# Fitting a nanobody to a grapevine RING protein

How does a binder grip a surface that mixes charged side chains, hydrophobic groups and exposed backbone? Each polar group it buries gives up water and needs a new partner. Our target, a RING-type E3 ubiquitin transferase from Vitis vinifera, poses this problem across loops and strands.

Target sequence: MVSKCLTKTTYHSSDQNQEEAMCTICLEEYKSKEEVGRMKNCGHEYHVGCIRKWLSMKNSCPICKAPALANGLKEE

Starting nanobody: QVQLVESGGGVVQPGRSLRLSCAASGSTSSIDMEGWYRQAPGKQRELVASIIVVSGDTNYADSVKGRFTISRDNSKNTMYLQMNSLKPEDTAVYYCYAAVRITRPEGRRTHRRYWGQGTQVTVSS

Predicted complex (target, then binder):
């Protein structure tokens, strides 16, 4: 069920002007080649490992509290 | 696009209290999380406390639980750290930080961390 909530990408330093993006669960900046999970419902991003652990305990975005599953999706 | 200004540091005796403030200005509606780090001489910067703006949920380092309280006045865009029962081990430069939401074209919401310049807290016997 967690994979239905997330879009996964690999973090790359694609531009030296990029801000220091960070995961607000662990409070660490992303390193190159780390996996980032984007919440499908609200768009907030975290380390994949951090958000999977969070979603195992709570079915909501850590930051905005929006449901992890979008409207029209049901947890099975 | 966010500026953070700390205040409230000082020198106090063990067992006393201080209250730190962190005033945010600029694009403050995009602040999703705020908190405090501290750095003692010769040590790495460490998390003290954090607060989620929307929910008010807080998190604390074990070394300060029960003694420190983080809070936020959303109408003033100001965060506070109440530090009670101060110990010499709490001596450090305290930095406020904010995690600012950056909304990107594909609906991605990423965060960038901004730091204040720090305020010195010294607990001396």
């Amino acid at each position: 069920m967690v994979s239905k909530c997330l879009t996964k990408t690999t973090y790359h330093s694609s531009d030296q002007n990029q801000e220091e993006a960070m995961c607000t669960i662990c409070l660490e900046e992303y390193k190159s080649k780390e996996e980032v999970g984007r919440m499908k419902n609200c768009g907030h991003e975290y380390h994949v490992g951090c958000i999977r652990k969070w979603l195992s305990m709570k079915n909501s975005c850590p930051i905005c509290k929006a449901p992890a599953l979008a409207n029209g999706l049901k947890e099975e | 696009q966010v500026q953070l200004v700390e205040s409230g540091g000082g020198v106090v005796q063990p067992g006393r209290s201080l209250r730190l403030s962190c005033a945010a200005s600029g694009s403050t509606s995009s602040i999703d999380m705020e908190g405090w780090y501290r750095q003692a001489p010769g040590k790495q910067r460490e998390l003290v406390a954090s607060i989620i703006v929307v929910s008010g949920d807080t998190n604390y380092a074990d070394s300060v639980k029960g003694r420190f309280t983080i809070s936020r006045d959303n109408s003033k865009n100001t965060m506070y750290l109440q530090m009670n029962s101060l110990k010499p081990e709490d001596t450090a430069v305290y930095y406020c930080y904010a995690a600012v939401r950056i909304t990107r074209p594909e609906g991605r919401r990423t965060h960038r961390r901004y730091w204040g310049q720090g305020t010195q807290v010294t607990v001396s016997s």

All structures and binding outcomes here are computational estimates, and none has been measured. Numbering runs sequentially along each chain, without an antibody scheme. Each trial makes substitutions in the incumbent, the best binder so far, and they carry forward only if the variant replaces it.

## Trial 1: G107R and R113P

The change is G107R with R113P, and the predicted verdict is strongly destabilizing for binding. In CDR3, proline packs against target E20, A21, M22 and E29 but loses arginine's hydrogen bond to the target L27 backbone. Binder position 107 stays peripheral. The added packing apparently cannot make up for what is lost.

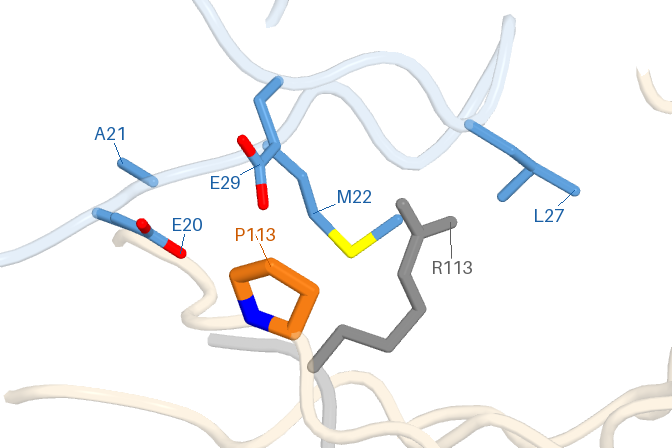
R113P near target M22, L27 and E29, with the old side chain gray, the new one orange and target residues blue. The close-ups each come from a single predicted structure, whose polar contacts are dashed; the text goes by what most predictions agree on, which may be fewer bonds.

## Trial 2: R113S

Predicted affinity after R113S is sharply reduced. Serine only grazes the target, giving up both the packing on target M22 and the bond to its L27 backbone. This isolated substitution suggests that the position needs a long hydrogen-bond donor, which proline also fails to supply.

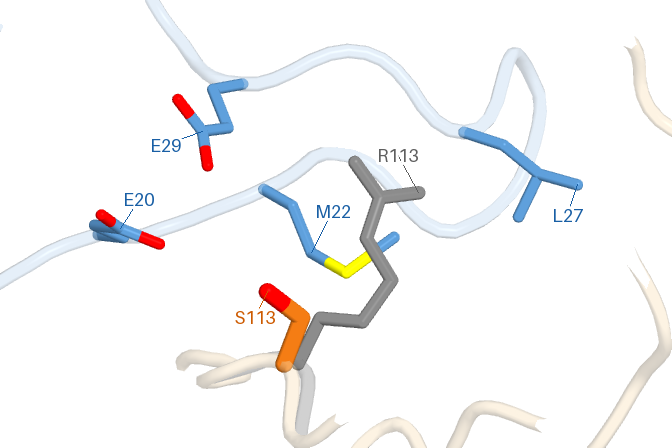
R113S with target E20, M22, L27 and E29.

## Trial 3: R112Y

R112Y is worth a look, because it improves predicted binding. Arginine scarcely meets target E19 and E20, despite their opposite charge, whereas tyrosine packs against both and target A21. Binder T110 also gains a hydrogen bond to target E45. The ring probably offers this loop a better packing surface. The variant becomes the incumbent.

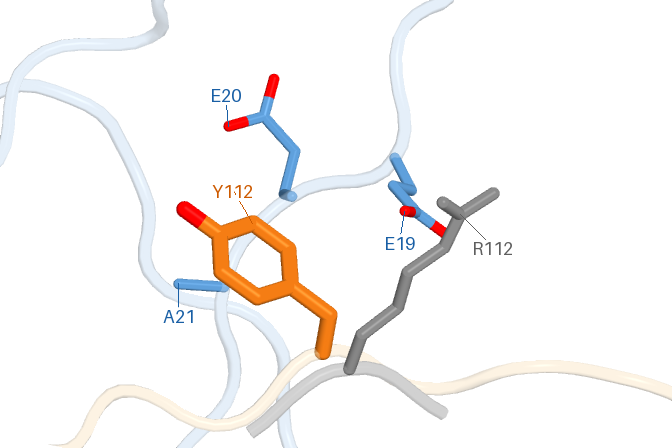
R112Y with target E19, E20 and A21.

## Trial 4: D32S and H111S

We flag D32S with H111S as probably far looser than the incumbent in the prediction. Binder S111 keeps the backbone hydrogen bond with target M22 but loses histidine's packing on target T24 and H44. In CDR1, position 32 loses its bond to target H44. New contacts, including a salt bridge from binder R113 to target E20, do not compensate.

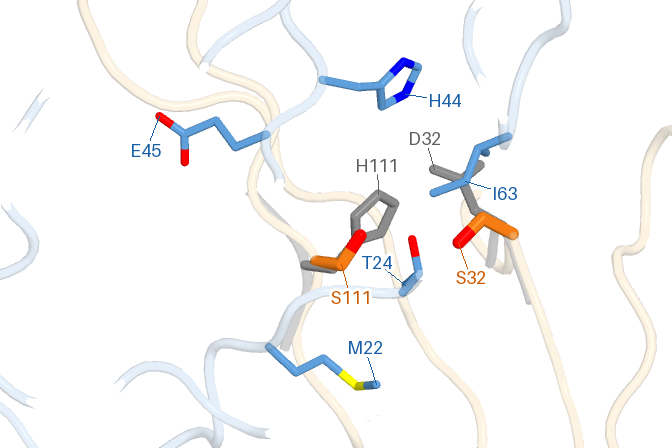
H111S and D32S with target M22, T24, H44 and I63.

## Trial 5: R101E and T110V

R101E and T110V are evaluated together, and the computed call is favorable. Binder R101 only brushes target H44; glutamate, a good acceptor, hydrogen-bonds to it. Binder R109 also gains a bond to that histidine, while binder D32 loses its own. Valine trades threonine's bond to target E45 for packing on target A21. Both substitutions enter the incumbent, and their contributions cannot be separated.

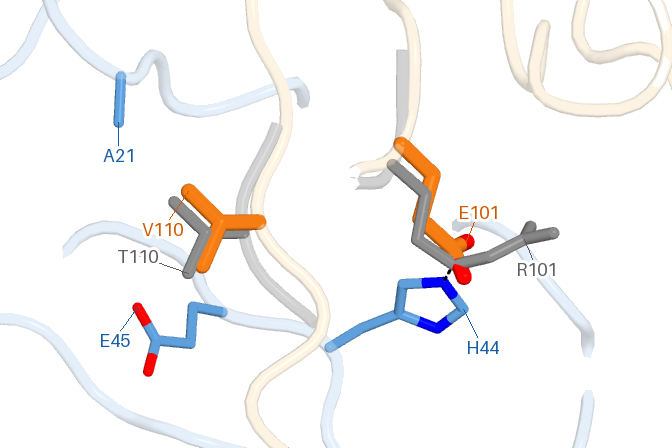
T110V and R101E with target A21, H44 and E45.

## Trial 6: A99N and R113G

For the A99N and R113G variant, we expect much weaker binding than the incumbent's. Binder A99 lies lightly against target M22 and T24, but the variant has no reliable modelled position for comparison. Removing arginine's reach is a plausible cause, given R113S.

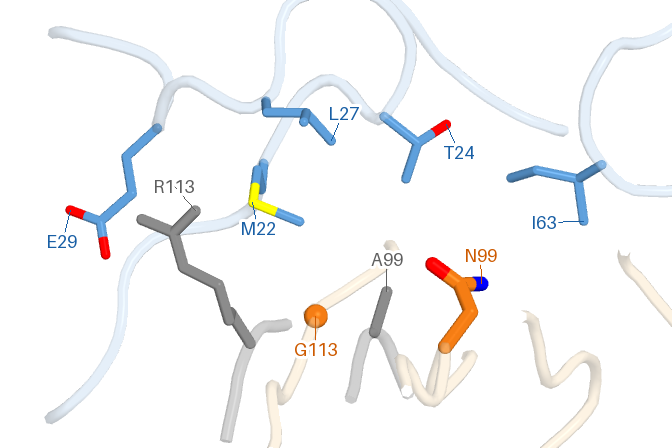
R113G and A99N with target M22, T24 and L27.

## Trial 7: R108I

The change is R108I, and the predicted verdict is destabilizing for binding. Isoleucine preserves the packing against target R38 and E45 but cannot form arginine's salt bridge to the glutamate. Charge therefore seems to matter here.

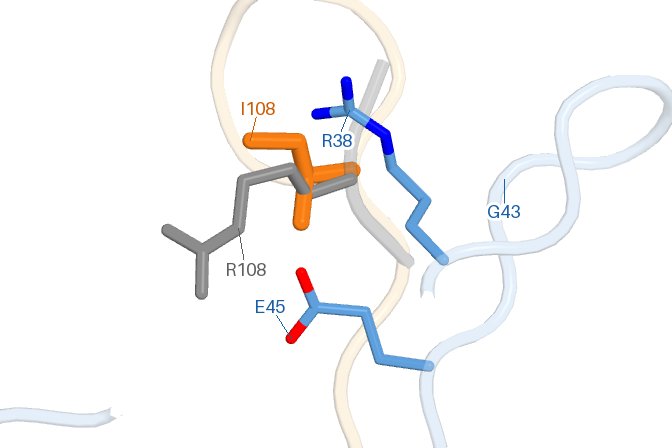
R108I with target R38, G43 and E45.

## Trial 8: D32T and R113E

Predicted affinity after D32T and R113E is greatly reduced. The complex is too uncertain to show the new contacts. Glutamate cannot donate arginine's bond to the target L27 backbone, and target E29 may repel it. The part played by threonine is unknown.

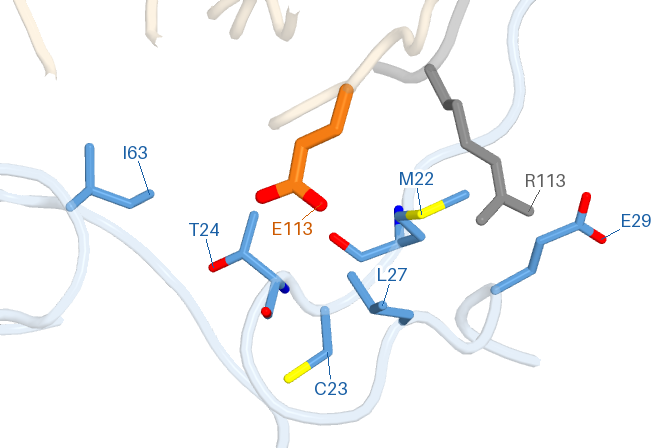
R113E with target M22, L27 and E29.

## Trial 9: E106W and R108F

E106W with R108F is worth a look, because it severely impairs predicted binding. The salt bridges from binder E106 to target R38 and from binder R108 to target E45 both disappear. Tryptophan makes little contact, although phenylalanine rests against target T9, R38 and E45. Aromatic bulk appears a poor replacement for complementary charges on these strands.

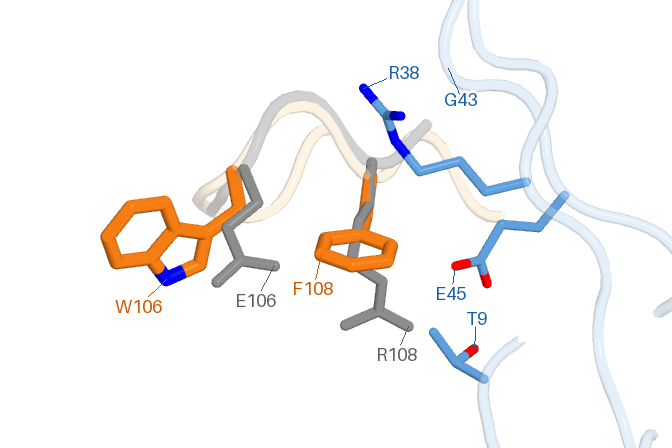
R108F and E106W with target T9, R38 and E45.

## Trial 10: V54L and Y112R

We flag V54L with Y112R as probably looser than the incumbent in the prediction. In CDR2, leucine turns a glancing contact with target C64 into packing. Restoring arginine, however, gives up tyrosine's packing on target E19, E20 and A21, consistent with trial 3.

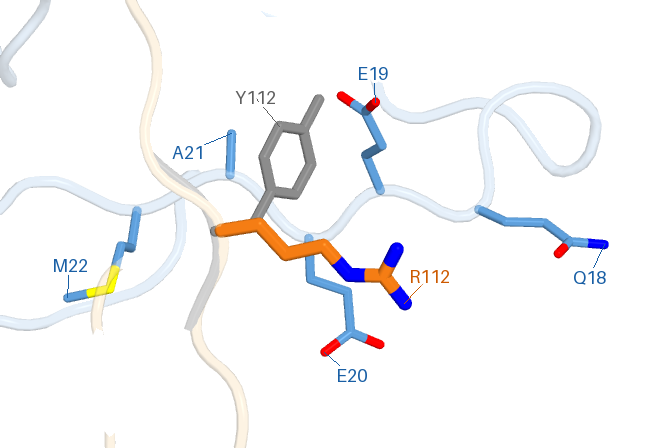
Y112R with target E19, E20 and A21.

## Trial 11: I52L and S55N

I52L and S55N are evaluated together, and the computed call is neutral. Leucine covers target I63 as isoleucine does, while asparagine loses most of serine's contact with target K65. Binder V54 gains packing on target C64, and binder M33 loses it on target T24 and L27. These shifts may cancel. The incumbent stays.

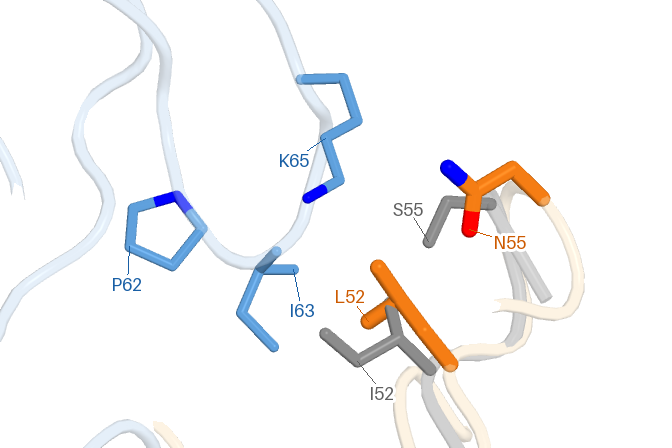
I52L and S55N with target P62, I63 and K65.

## Trial 12: D32E and Y112D

For the D32E and Y112D variant, we expect far weaker binding than the incumbent's. No dependable arrangement emerges, so contacts cannot settle the cause. Plausibly, aspartate both removes the ring's packing and repels target E19 and E20.

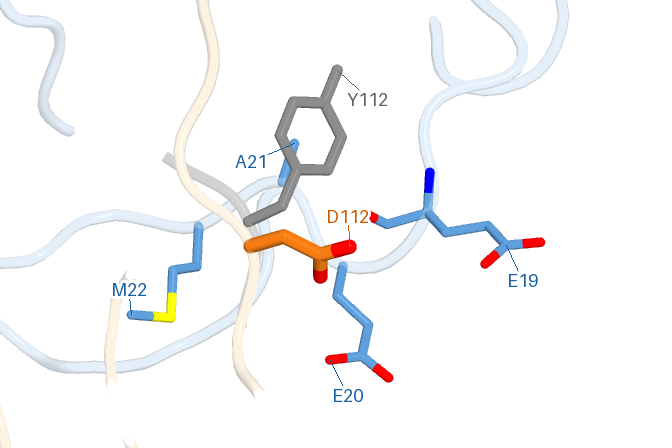
Y112D with target E19, E20 and A21.

## Trial 13: E101D and R109S

The change is E101D with R109S, and the predicted verdict is strongly destabilizing for binding. In the incumbent, both residues hydrogen-bond to target H44. Binder R109 also bonds to the target C42 backbone and pairs its own backbone with target G43 and E45. Shorter side chains may break this network, though the variant cannot be placed reliably.

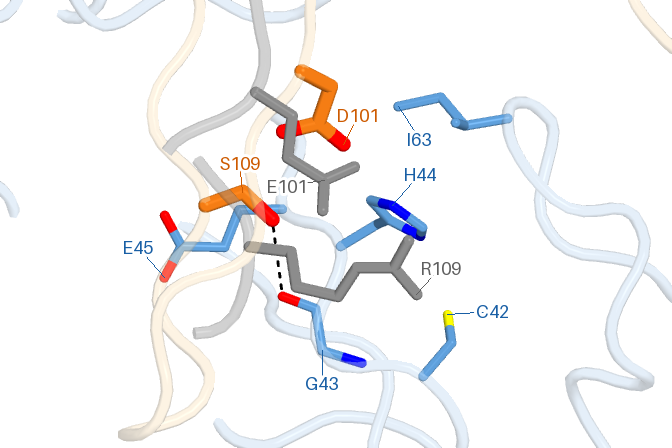
R109S and E101D with target C42, G43, H44 and E45.

## Trial 14: M33T and R109Q

Predicted affinity after M33T and R109Q is greatly reduced. The new contacts are again uncertain. Threonine may be too short to match methionine's packing on target T24, L27 and I63, and glutamine lacks arginine's reach and charge. Either could contribute.

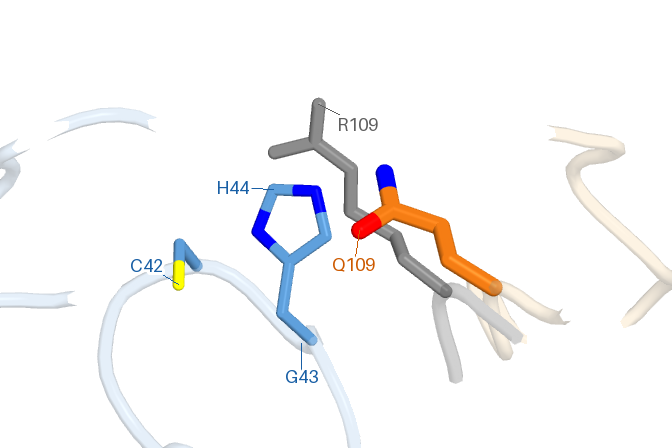
R109Q with target C42, G43 and H44.

## Trial 15: D32A

D32A is worth a look, because it leaves predicted binding about the same. Alanine packs against target I63 just as aspartate does. With binder E101 now bonding to target H44, the carboxylate at binder position 32 seems dispensable. The incumbent keeps D32.

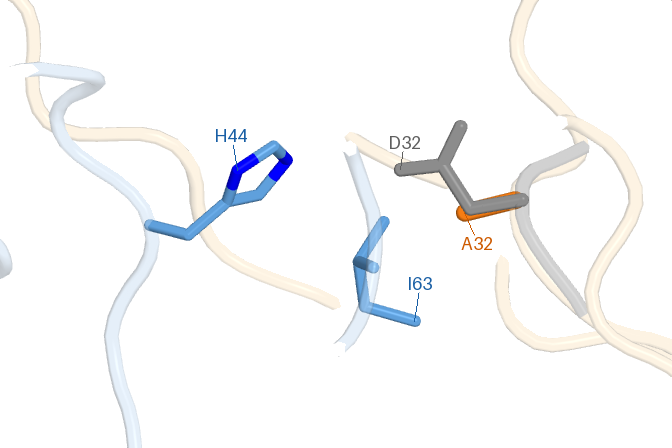
D32A with target H44 and I63.

## Trial 16: G56S and Y97D

We flag G56S with Y97D as probably tighter than the incumbent in the prediction. Neither new residue touches the target steadily, and tyrosine's faint contact with target L27 disappears. Elsewhere, binder R113 gains a salt bridge to target E29, while binder R109 loses its bond to target H44. Direct contacts do not explain the gain, which may be indirect. Both substitutions enter the incumbent.

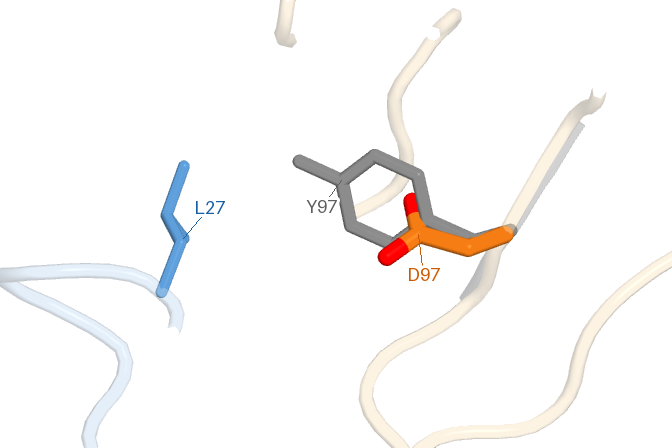
Y97D with target L27.

## Trial 17: D32I and R108G

D32I and R108G are evaluated together, and the computed call is unfavorable. Isoleucine maintains contact with target I63, but glycine gives up arginine's packing and its salt bridge to target E45. Binder S55, E106 and H111 also lose contacts. Every replacement tried at binder position 108 removes that bridge, making it a likely common cause.

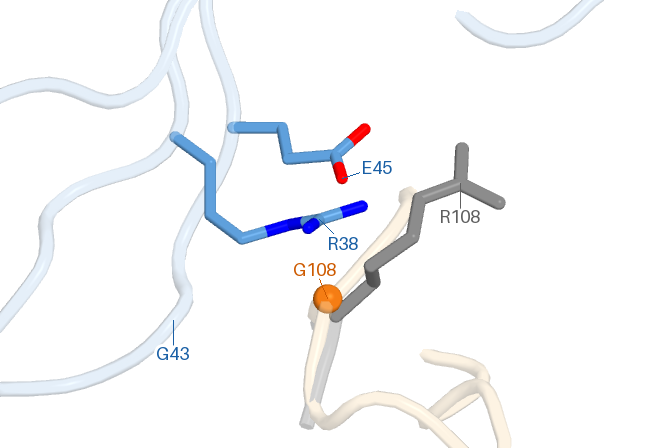
R108G with target R38, G43 and E45.

## Trial 18: E101D and H111I

For the E101D and H111I variant, we expect much weaker binding than the incumbent's. The shorter aspartate loses the hydrogen bond to target H44, although binder D32 regains one. Isoleucine keeps the backbone bond and packs on target M22 and T24, but loses target H44 and I63. Binder E106 also loses its bonds to target R38, and binder R109 its bond to target C42, suggesting a wider disturbance of CDR3.

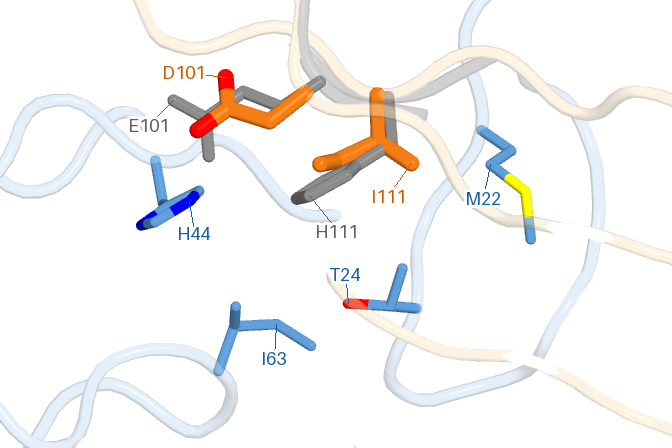
H111I and E101D with target M22, T24, H44 and I63.

## What this target wants

The best design carries G56S, Y97D, R101E, T110V and R112Y. It has a confidently modelled interface and is predicted to bind far better than the starting nanobody.

Final sequence: QVQLVESGGGVVQPGRSLRLSCAASGSTSSIDMEGWYRQAPGKQRELVASIIVVSSDTNYADSVKGRFTISRDNSKNTMYLQMNSLKPEDTAVYYCDAAVEITRPEGRRVHYRYWGQGTQVTVSS

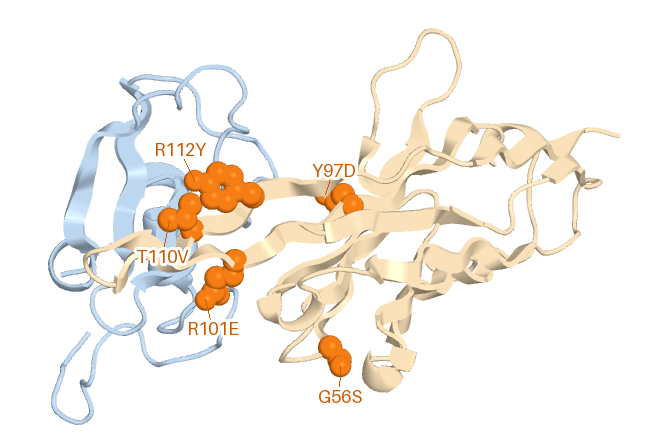
The final complex, with the target pale blue, the binder pale orange and side chains that differ from the start as orange spheres.

The predictions favor an interface carried by CDR3. Single substitutions give the clearest evidence: binder R113 supplies a long donor for the target L27 backbone, binder R108 a positive partner for target E45, and binder Y112 an aromatic surface for target E19, E20 and A21.

Paired substitutions suggest, less securely, keeping binder E106 opposite target R38 and surrounding target H44 with the binder's E101 carboxylate, long R109 side chain and H111 ring. Outside CDR3, the model places the binder's hydrophobic M33, L47 and I52 over target L27 and I63, and pairs binder D57 with target K65. Binder position 32 tolerates alanine in a design carrying E101.

The predictions disfavor shortening the side chains that reach the target's backbone, trading salt bridges for hydrophobic bulk and, more tentatively, putting acids at binder positions 112 and 113. They favor charge where it reaches a partner, and close packing where it does not.